The target is Co-chaperone DjlA N-terminal domain-containing protein, from Rhodobiaceae bacterium.

Target sequence: MTLLNPIDAFIYSMTLSAAIDGEISDKKMNHIYYLIESLPIFQSYENKNADTSINTCIELLRADNNPEDLIALIDKSLNRNSKRIAYTLSVEIMMVDQNFTNEKLRLLEIFENIFQIHSLETTAIKHSVKIKYSDLESEIGEI

Starting nanobody, numbered sequentially along its chain: EVQLVESGGGVVQPGGSLRLSCVASRIIVRNNAMAWYRQTPGNQRDWLATIASDGSTLYADSVKGRFTVSRDNAKNTVYLQMNSLRPEDTALYYCRDVMLDYWGQGTLVTVSS

Structure prediction before any mutation:
């Protein structure tokens, strides 16, 4: 079993999260590329092909139908701080479309259990990202 | 029409080895993700191993360290090398083109003393 470099592990985390409830929407795919282009963690990354990493993740997920094996690979490939980064990226991708399904909740529980991130941290991360993608009118207008 | 034909199954003693082959027609194995599964009567097919289009591999925990998936592009063939076989590995083994969802007919492996 070949471990992932950290950048590919981050891309796998985002891709798995985008694909969990079916095909990846254009909105989620565009957001994955936006994060790769804009976040400092990707700016030192050279000579890597995000398209290849995304495609490979999809292929592995389609074969197995069980996300735990991919999440275990990501877990073994990352140190403790990097697991928190991967988790945060996953939460953001899941919430970008403001449609939080049971499949997404189940996937987040798997990430939390395998990555062994403290529940206070996971709660804070989910809450923060949920606020980021909240509907301004519903939050302000109290409807 | 895409055809996947498995071969190399048979009877082997516990601790033995077998190499399964999956020969593909009308697809190029190198360009496609290919995977191996097994099935016992009355149960769902279990995923075992995948070789992705870029050559990356992933294994189920039950076979990790014992089974190896590989391919030979010249022969358009995917292999499953099975070592340290156990009686619980007895099953019908299938290969699959993952993204096109084509399956072979299977090859039987029996592990018994």
């Amino acid at each position: 079993m070949t471990l992932l470099n950290p950048i590919d592990a981050f891309i796998y985390s985002m891709t798995l999260s985008a694909a969990i409830d079916g095909e990846i929407s254009d909105k989620k795919m565009n957001h994955i590329y936006y994060l790769i282009e804009s976040l400092p963690i990707f700016q030192s990354y050279e000579n890597k092909n995000a398209d290849t990493s995304i495609n490979t993740c999809i292929e592995l997920l389609r074969a197995d139908n069980n996300p735990e094996d991919l999440i275990a690979l990501i877990d073994k490939s990352l140190n403790r701080n990097s697991k928190r980064i991967a988790y945060t990226l996953s939460v953001e991708i899941m919430m970008v479309d403001q449609n939080f399904t049971n499949e997404k909740l189940r996937l987040l529980e798997i990430f939390e259990n395998i990555f062994q991130i403290h529940s206070l941290e996971t709660t804070a991360i989910k809450h923060s990202v949920k606020i980021k993608y909240s509907d301004l009118e519903s939050e302000i207008g109290e409807i | 029409e895409v055809q996947l034909v498995e071969s190399g199954g048979g009877v082997v003693q516990p601790g033995g080895s077998l190499r399964l082959s999956c020969v593909a027609s009308r697809i190029i194995v190198r360009n496609n993700a290919m995977a191996w599964y097994r099935q016992t009567p009355g149960n769902q097919r279990d995923w075992l191993a995948t070789i992705a289009s870029d050559g990356s591999t992933l294994y189920a925990d039950s076979v990790k360290g014992r089974f190896t998936v590989s391919r030979d592009n010249a022969k358009n063939t995917v292999y499953l090398q099975m070592n340290s076989l156990r009686p619980e590995d007895t099953a019908l083994y299938y290969c699959r083109d993952v993204m096109l969802d084509y399956w072979g007919q299977g090859t039987l492996v029996t592990v018994s003393s």

All structures and binding effects here are computed rather than measured, and they may be mistaken.

Q: Binder Ala52, in CDR2, only grazes target Thr56, Glu59 and Leu60. Would p.Ala52Gly leave the nanobody binding any differently from the starting design?

A: Yes, far more weakly, by prediction, so the starting design remains the running best. No reliable bound arrangement emerges. Glycine removes a methyl group and frees the backbone, which may unsettle the loop.

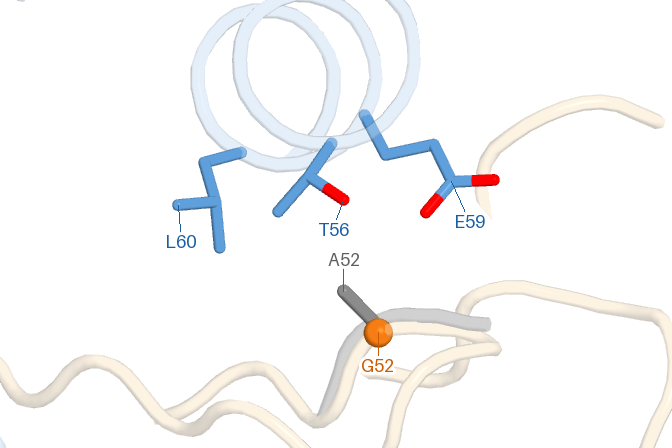
The p.Ala52Gly replacement laid onto the earlier pose, with the old side chain gray, the new residue orange, and target Thr56, Glu59 and Leu60 blue. Each close-up shows one of several predicted models, with close polar atoms joined by dashes; the description keeps to bonds found in a majority of the models.

Q: Could p.Ala52Leu, at that same lightly touching position, cost the binder some of its grip?

A: Yes, the predicted grip loosens greatly, and alanine stays. The candidate cannot be placed on the target with confidence. Leucine probably needs more room than this spot offers.

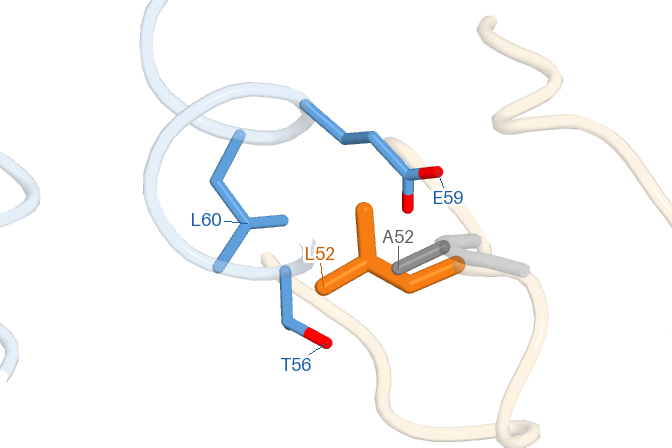
The p.Ala52Leu replacement laid onto the earlier pose, beside target Thr56, Glu59 and Leu60.

Q: Binder Asp54, also in CDR2, rests against target Thr52 and Thr56 and hydrogen-bonds to the latter. Does p.Asp54Lys make this a weaker binder?

A: Yes, much weaker as modelled, and the replacement is dropped. How it would sit is uncertain. Lysine is longer, oppositely charged and unable to accept a side-chain hydrogen bond, so it plausibly forfeits the link to target Thr56.

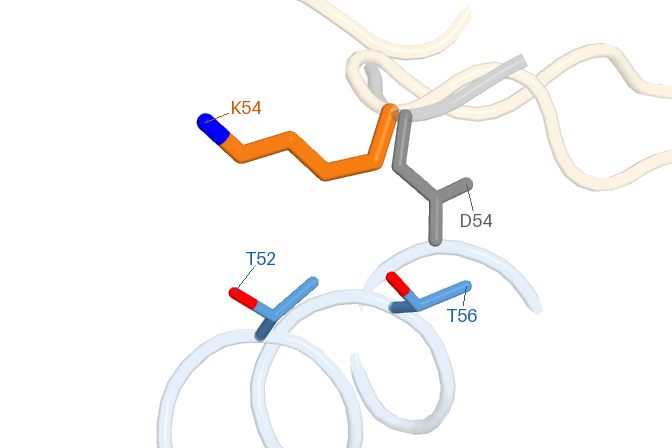
The p.Asp54Lys replacement beside target Thr52 and Thr56.

Q: Binder Ser53 hydrogen-bonds to target Asn55 and Glu59, binder Ser56 brushes target Thr56, and binder Val98, in CDR3, lies against target Arg62 and Ala63. Would p.Ser53Arg + p.Ser56Leu + p.Val98Ile bind any differently from the running best?

A: Yes, it is expected to bind far more weakly, and none of the three is kept. No trustworthy complex results. A bulky arginine could disrupt the hydrogen bonds of Ser53, but the replacements cannot be judged separately here.

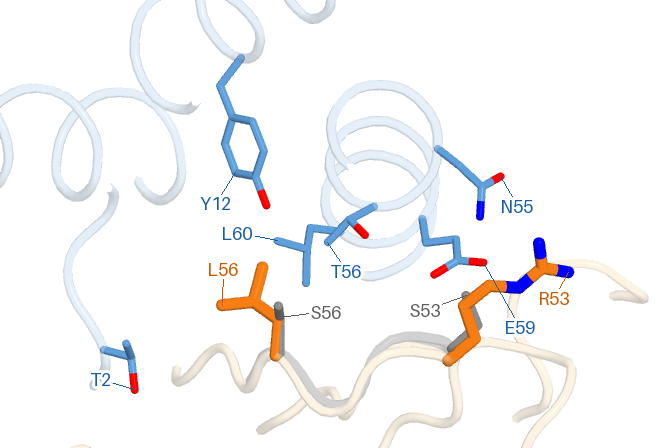
The p.Ser53Arg + p.Ser56Leu replacements laid onto the earlier pose, near target Asn55, Thr56, Glu59 and Leu60.

Q: Binder Leu58, in CDR2, nestles against target Leu60 and Leu70. Could p.Leu58Gly cost the binder some of its hold?

A: Yes, the computed hold loosens sharply, and leucine is retained. The candidate finds no convincing placement. Removing the side chain likely leaves a gap among these hydrophobic residues.

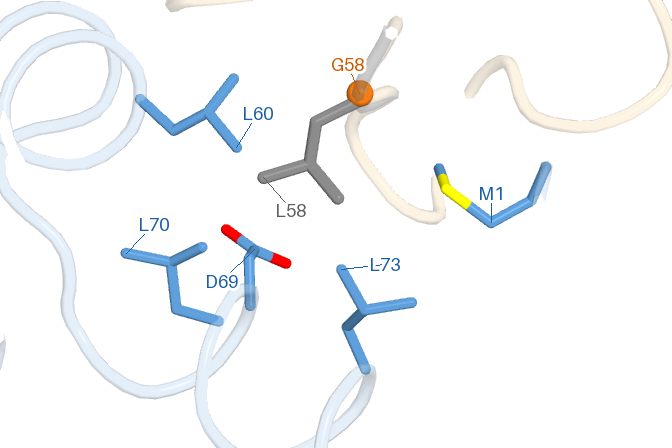
The p.Leu58Gly replacement laid onto the earlier pose, near target Leu60, Asp69, Leu70 and Leu73.

Q: Does p.Leu58Val, which offers target Leu60 and Leu70 a different hydrophobic partner, make the binder weaker?

A: Yes, far weaker in the prediction, so the running best stands. Again the bound position is unresolved. Hydrophobicity alone seems insufficient: valine branches close to the backbone and probably lacks leucine's reach.

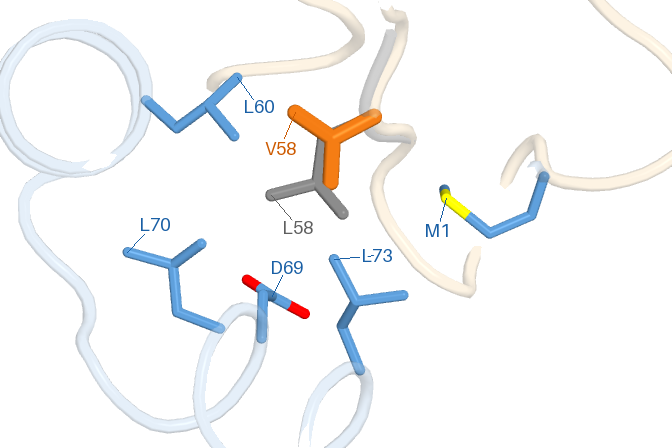
The p.Leu58Val replacement laid onto the earlier pose, near target Leu60, Asp69, Leu70 and Leu73.

Q: Binder Thr50, in CDR2, sits against target Leu60 and Ala63. Would p.Thr50Val leave the nanobody binding any differently?

A: Yes, more strongly, by prediction, and this becomes the running best. Val50 touches the same two residues. Valine has nearly threonine's shape, with a methyl in place of the hydroxyl, which presumably suits these nonpolar neighbours better.

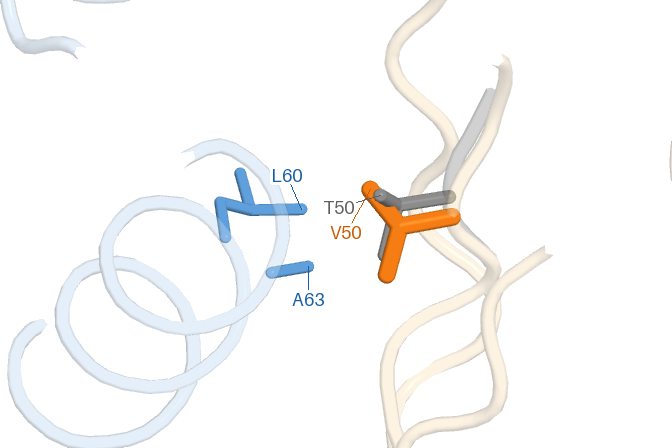
The p.Thr50Val replacement beside target Leu60 and Ala63.

Q: Binder Met99, in CDR3, lies along target Glu59 and Arg62. Could p.Met99Trp cost the binder some grip?

A: Yes, the modelled grip loosens, and methionine stays. Tryptophan keeps both partners, reaches target Ile58 and adds a hydrogen bond to target Glu59, so the contacts do not explain the loss. Perhaps a rigid ring fits less comfortably than a flexible chain.

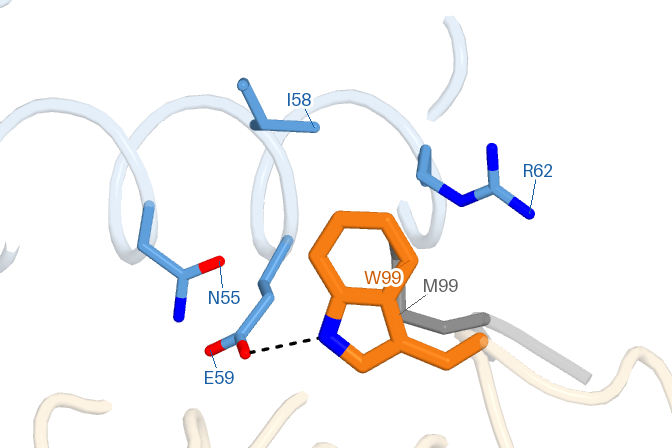
The p.Met99Trp replacement beside target Asn55, Ile58, Glu59 and Arg62.

Q: Binder Ala35, in CDR1, makes only glancing contact with target Ala63. Does p.Ala35Gly make this a weaker binder?

A: No, predicted binding is essentially unchanged, and the replacement is not adopted. Glycine has no lasting contact with the target, which suggests that the alanine's methyl contributes little.

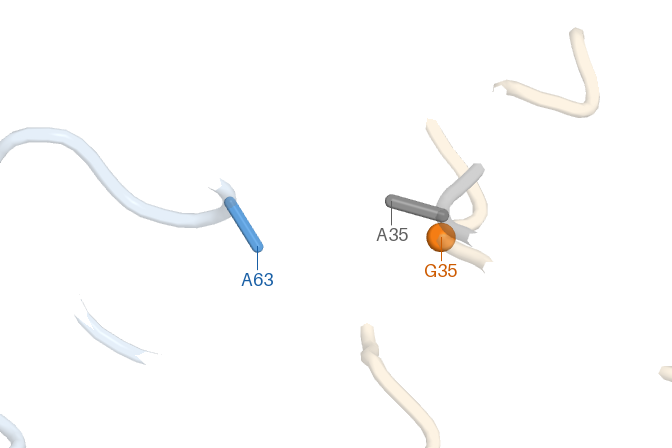
The p.Ala35Gly replacement beside target Ala63.

Q: Binder Ser56, in CDR2, now skims target Thr56 and Leu60. Would p.Ser56Val bind any differently from the running best?

A: Yes, it is computed to bind more strongly, and it is carried forward alongside Val50. Val56 settles against target Thr56. Binder Leu58 trades target Leu70 for Leu73, and framework residue Trp47 meets target Asp69, as it does in the starting design. Valine's methyl groups probably turn a marginal touch into useful packing, though those other shifts may contribute.

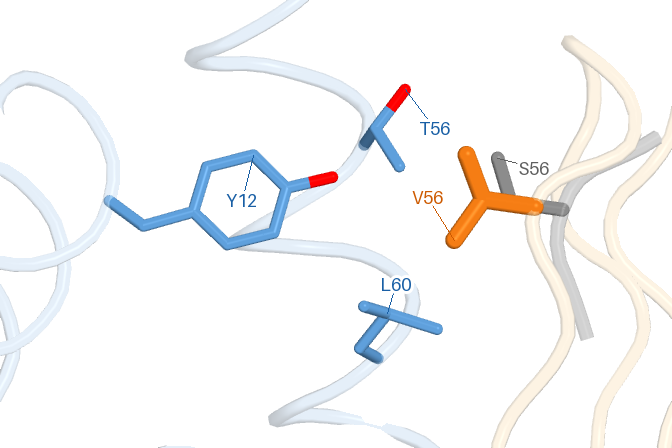
The p.Ser56Val replacement beside target Tyr12, Thr56 and Leu60.

Q: Binder Leu58 now touches target Leu60, Asp69 and Leu73. Binder Val98 covers target Arg62 and Ala63, and binder Met99 meets target Glu59 and Arg62. Could p.Leu58Arg + p.Val98Ile + p.Met99Thr cost some grip?

A: Yes, the predicted grip slackens, and all three are set aside. Arg58 touches target Leu60 and Leu70, and Ile98 keeps valine's partners, but Thr99 makes no consistent contact. Binder Val50 loses target Leu60, while binder Trp47 and the like-charged Asp61 both part from target Asp69. Lost packing and a charge beside leucines may outweigh any eased repulsion, although no single replacement can be blamed.

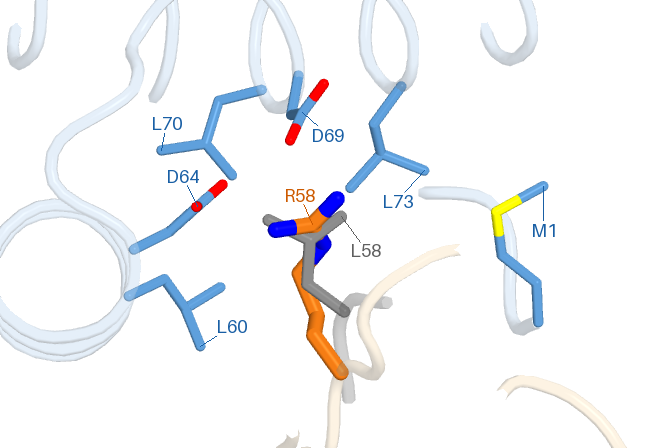
The p.Leu58Arg replacement near target Leu60, Asp64, Asp69, Leu70 and Leu73.

Q: Binder Asn32 in CDR1 and Leu100 in CDR3 have no regular target partners, while Asp54 still touches target Thr52 and hydrogen-bonds to target Thr56. Does p.Asn32Asp + p.Asp54Thr + p.Leu100Lys make the binder weaker?

A: No, stronger as modelled, and all three enter the running best. Thr54 gives up target Thr52 but preserves the packing and hydrogen bond with target Thr56. Asp32 and Lys100 make no stable contact, and binder Leu58 exchanges target Leu60 for Leu70. Keeping the hydrogen bond without a charge may make position 54 easier to bury, but the credit belongs to the group.

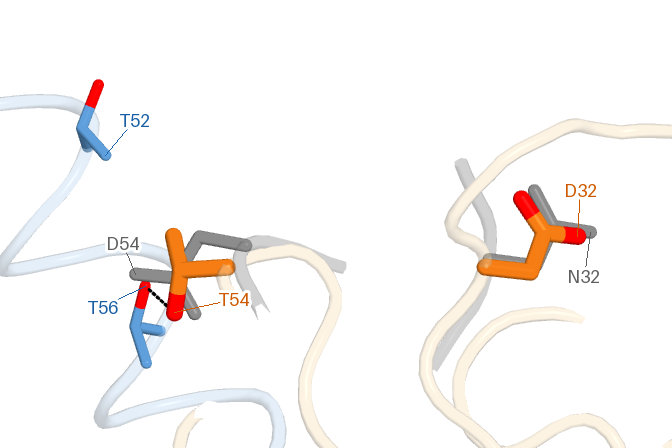
The p.Asn32Asp + p.Asp54Thr replacements, shown with target Thr52 and Thr56.

Q: Binder Ala33, in CDR1, rests on target Glu59. Would p.Ala33Thr leave the nanobody binding any differently?

A: Yes, more weakly, the prediction says, so alanine remains. Thr33 touches and hydrogen-bonds to Glu59, but binder Ser53 loses both its side-chain and backbone bonds to that glutamate, and binder Trp47 leaves target Asp69. The new bond apparently comes at the expense of a better arrangement.

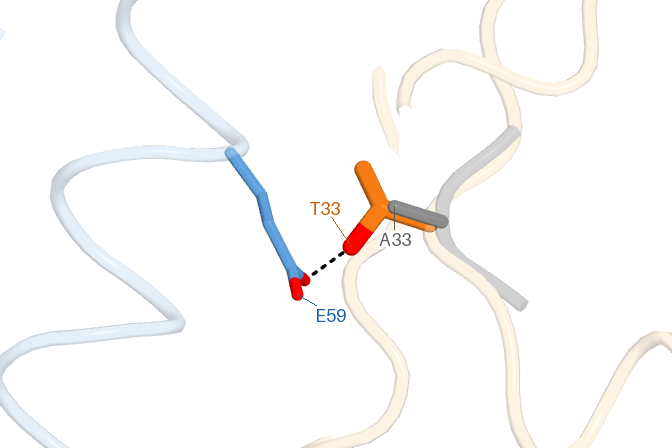
The p.Ala33Thr replacement beside target Glu59.

Q: Binder Ala52 still lies just within reach of target Thr56, Glu59 and Leu60. Could p.Ala52Phe cost the binder some of its hold?

A: Yes, the expected hold loosens drastically, and the candidate is discarded. It has no dependable bound structure. Taken with glycine and leucine, this suggests a tight space where a methyl helps and larger groups crowd the target helix.

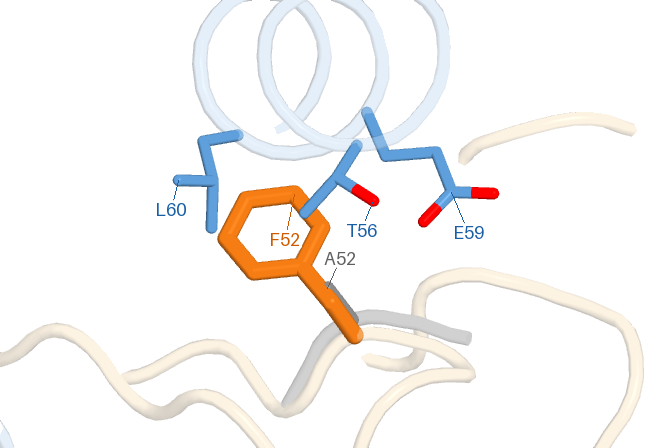
The p.Ala52Phe replacement laid onto the earlier pose, beside target Thr56, Glu59 and Leu60.

Q: Binder Val56 leans on target Thr56. In CDR3, Arg96 hydrogen-bonds to the backbone of target Arg62, and Val98 contacts target Arg62 and Ala63. Does p.Val56Ile + p.Arg96Tyr + p.Val98Glu make a weaker binder?

A: Yes, a far weaker one by computation, and the running best is unchanged. Ile56 keeps target Thr56 and, like binder Leu58, gains target Leu60. Glu98 retains valine's partners and hydrogen-bonds to the backbone of target Ala63. However, Tyr96 has no steady partner, and binder Trp47 loses target Asp69. The missing arginine bond is a plausible cause, though this candidate does not isolate it.

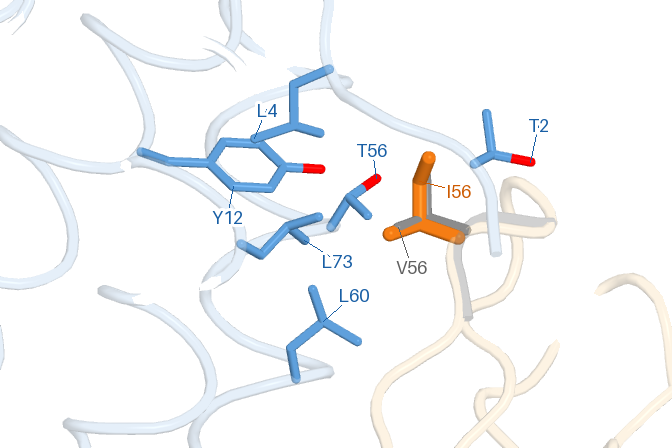
The p.Val56Ile replacement near target Tyr12, Thr56, Leu60 and Leu73.

Q: Would p.Arg96Leu alone, replacing the binder residue bonded to the backbone of target Arg62, change how the nanobody binds?

A: Yes, predicted binding is far weaker, and arginine is kept. Leu96 makes no sustained contact, and binder Trp47 again loses target Asp69. Leucine's side chain cannot donate a hydrogen bond, supporting the inference that arginine's long, polar reach anchors CDR3.

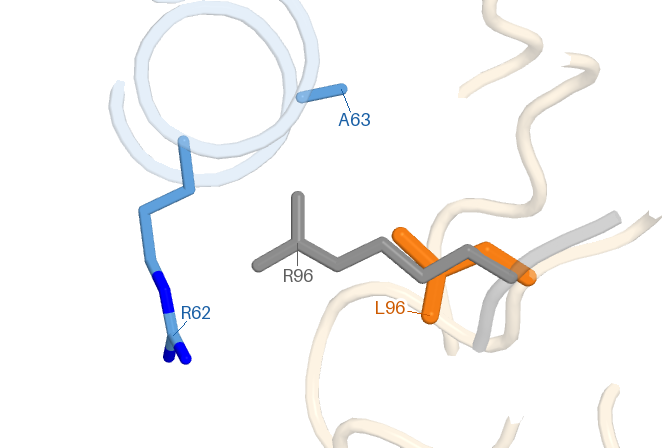
The p.Arg96Leu replacement beside target Arg62 and Ala63.

Q: Binder Val98 remains against target Arg62 and Ala63. Could p.Val98Trp cost the binder some grip?

A: Yes, the modelled grip loosens severely, so valine stays. No clear binding position is found. The large double ring likely cannot fit where valine meets the helix.

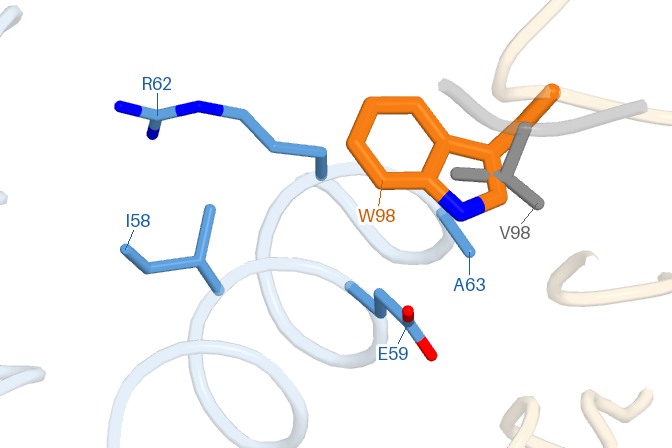
The p.Val98Trp replacement beside target Ile58, Glu59, Arg62 and Ala63.

Q: Does p.Val98Tyr, facing the same target Arg62 and Ala63, make this a weaker binder?

A: Yes, much weaker in the prediction, and it is not taken up. Its placement is also uncertain. Isoleucine and glutamate can each preserve these contacts in combined candidates, so rigid aromatic bulk is the probable difficulty.

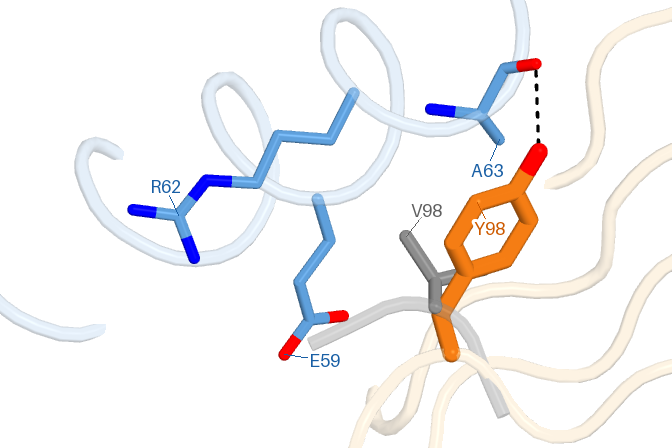
The p.Val98Tyr replacement beside target Glu59, Arg62 and Ala63.

The best design overall carries p.Asn32Asp + p.Thr50Val + p.Asp54Thr + p.Ser56Val + p.Leu100Lys. It is predicted to bind far better than the starting nanobody, with a confidently modelled interface.

Final sequence: EVQLVESGGGVVQPGGSLRLSCVASRIIVRNDAMAWYRQTPGNQRDWLAVIASTGVTLYADSVKGRFTVSRDNAKNTVYLQMNSLRPEDTALYYCRDVMKDYWGQGTLVTVSS

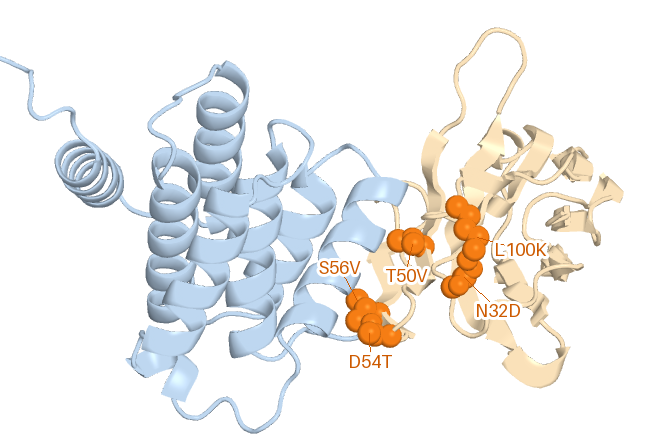
The whole final complex, with the target pale blue, the binder pale orange and the side chains that differ from the start as orange spheres.

Against this target, the predictions favor a close fit along the helical stretch from Thr56 to Ala63. In the binder's CDR2, that means valine at 50 against target Leu60 and Ala63, valine at 56 against target Thr56, and a full-length leucine at 58 reaching target Asp69, Leu70 and Leu73. Short polar side chains supply hydrogen bonds, from Ser53 to target Glu59 and from Thr54 to target Thr56.

In CDR3, they favor Arg96 for its bond to the backbone of target Arg62, with compact Val98 and flexible Met99 packing nearby. The framework adds Tyr37, bonded to the backbone of target Ala63, and Trp47, against target Ala63, Asp64 and Asp69, though neither is tested by replacement.

They also favor leaving alanine at binder positions 33 and 52, and avoiding glycine or bulk at 52, lysine at 54, a shortened side chain at 58, loss of the arginine at 96, aromatic rings at 98 and tryptophan at 99. An added hydrogen bond does not by itself improve predicted binding; the clearest gains come from small nonpolar side chains that fit the surface already within reach.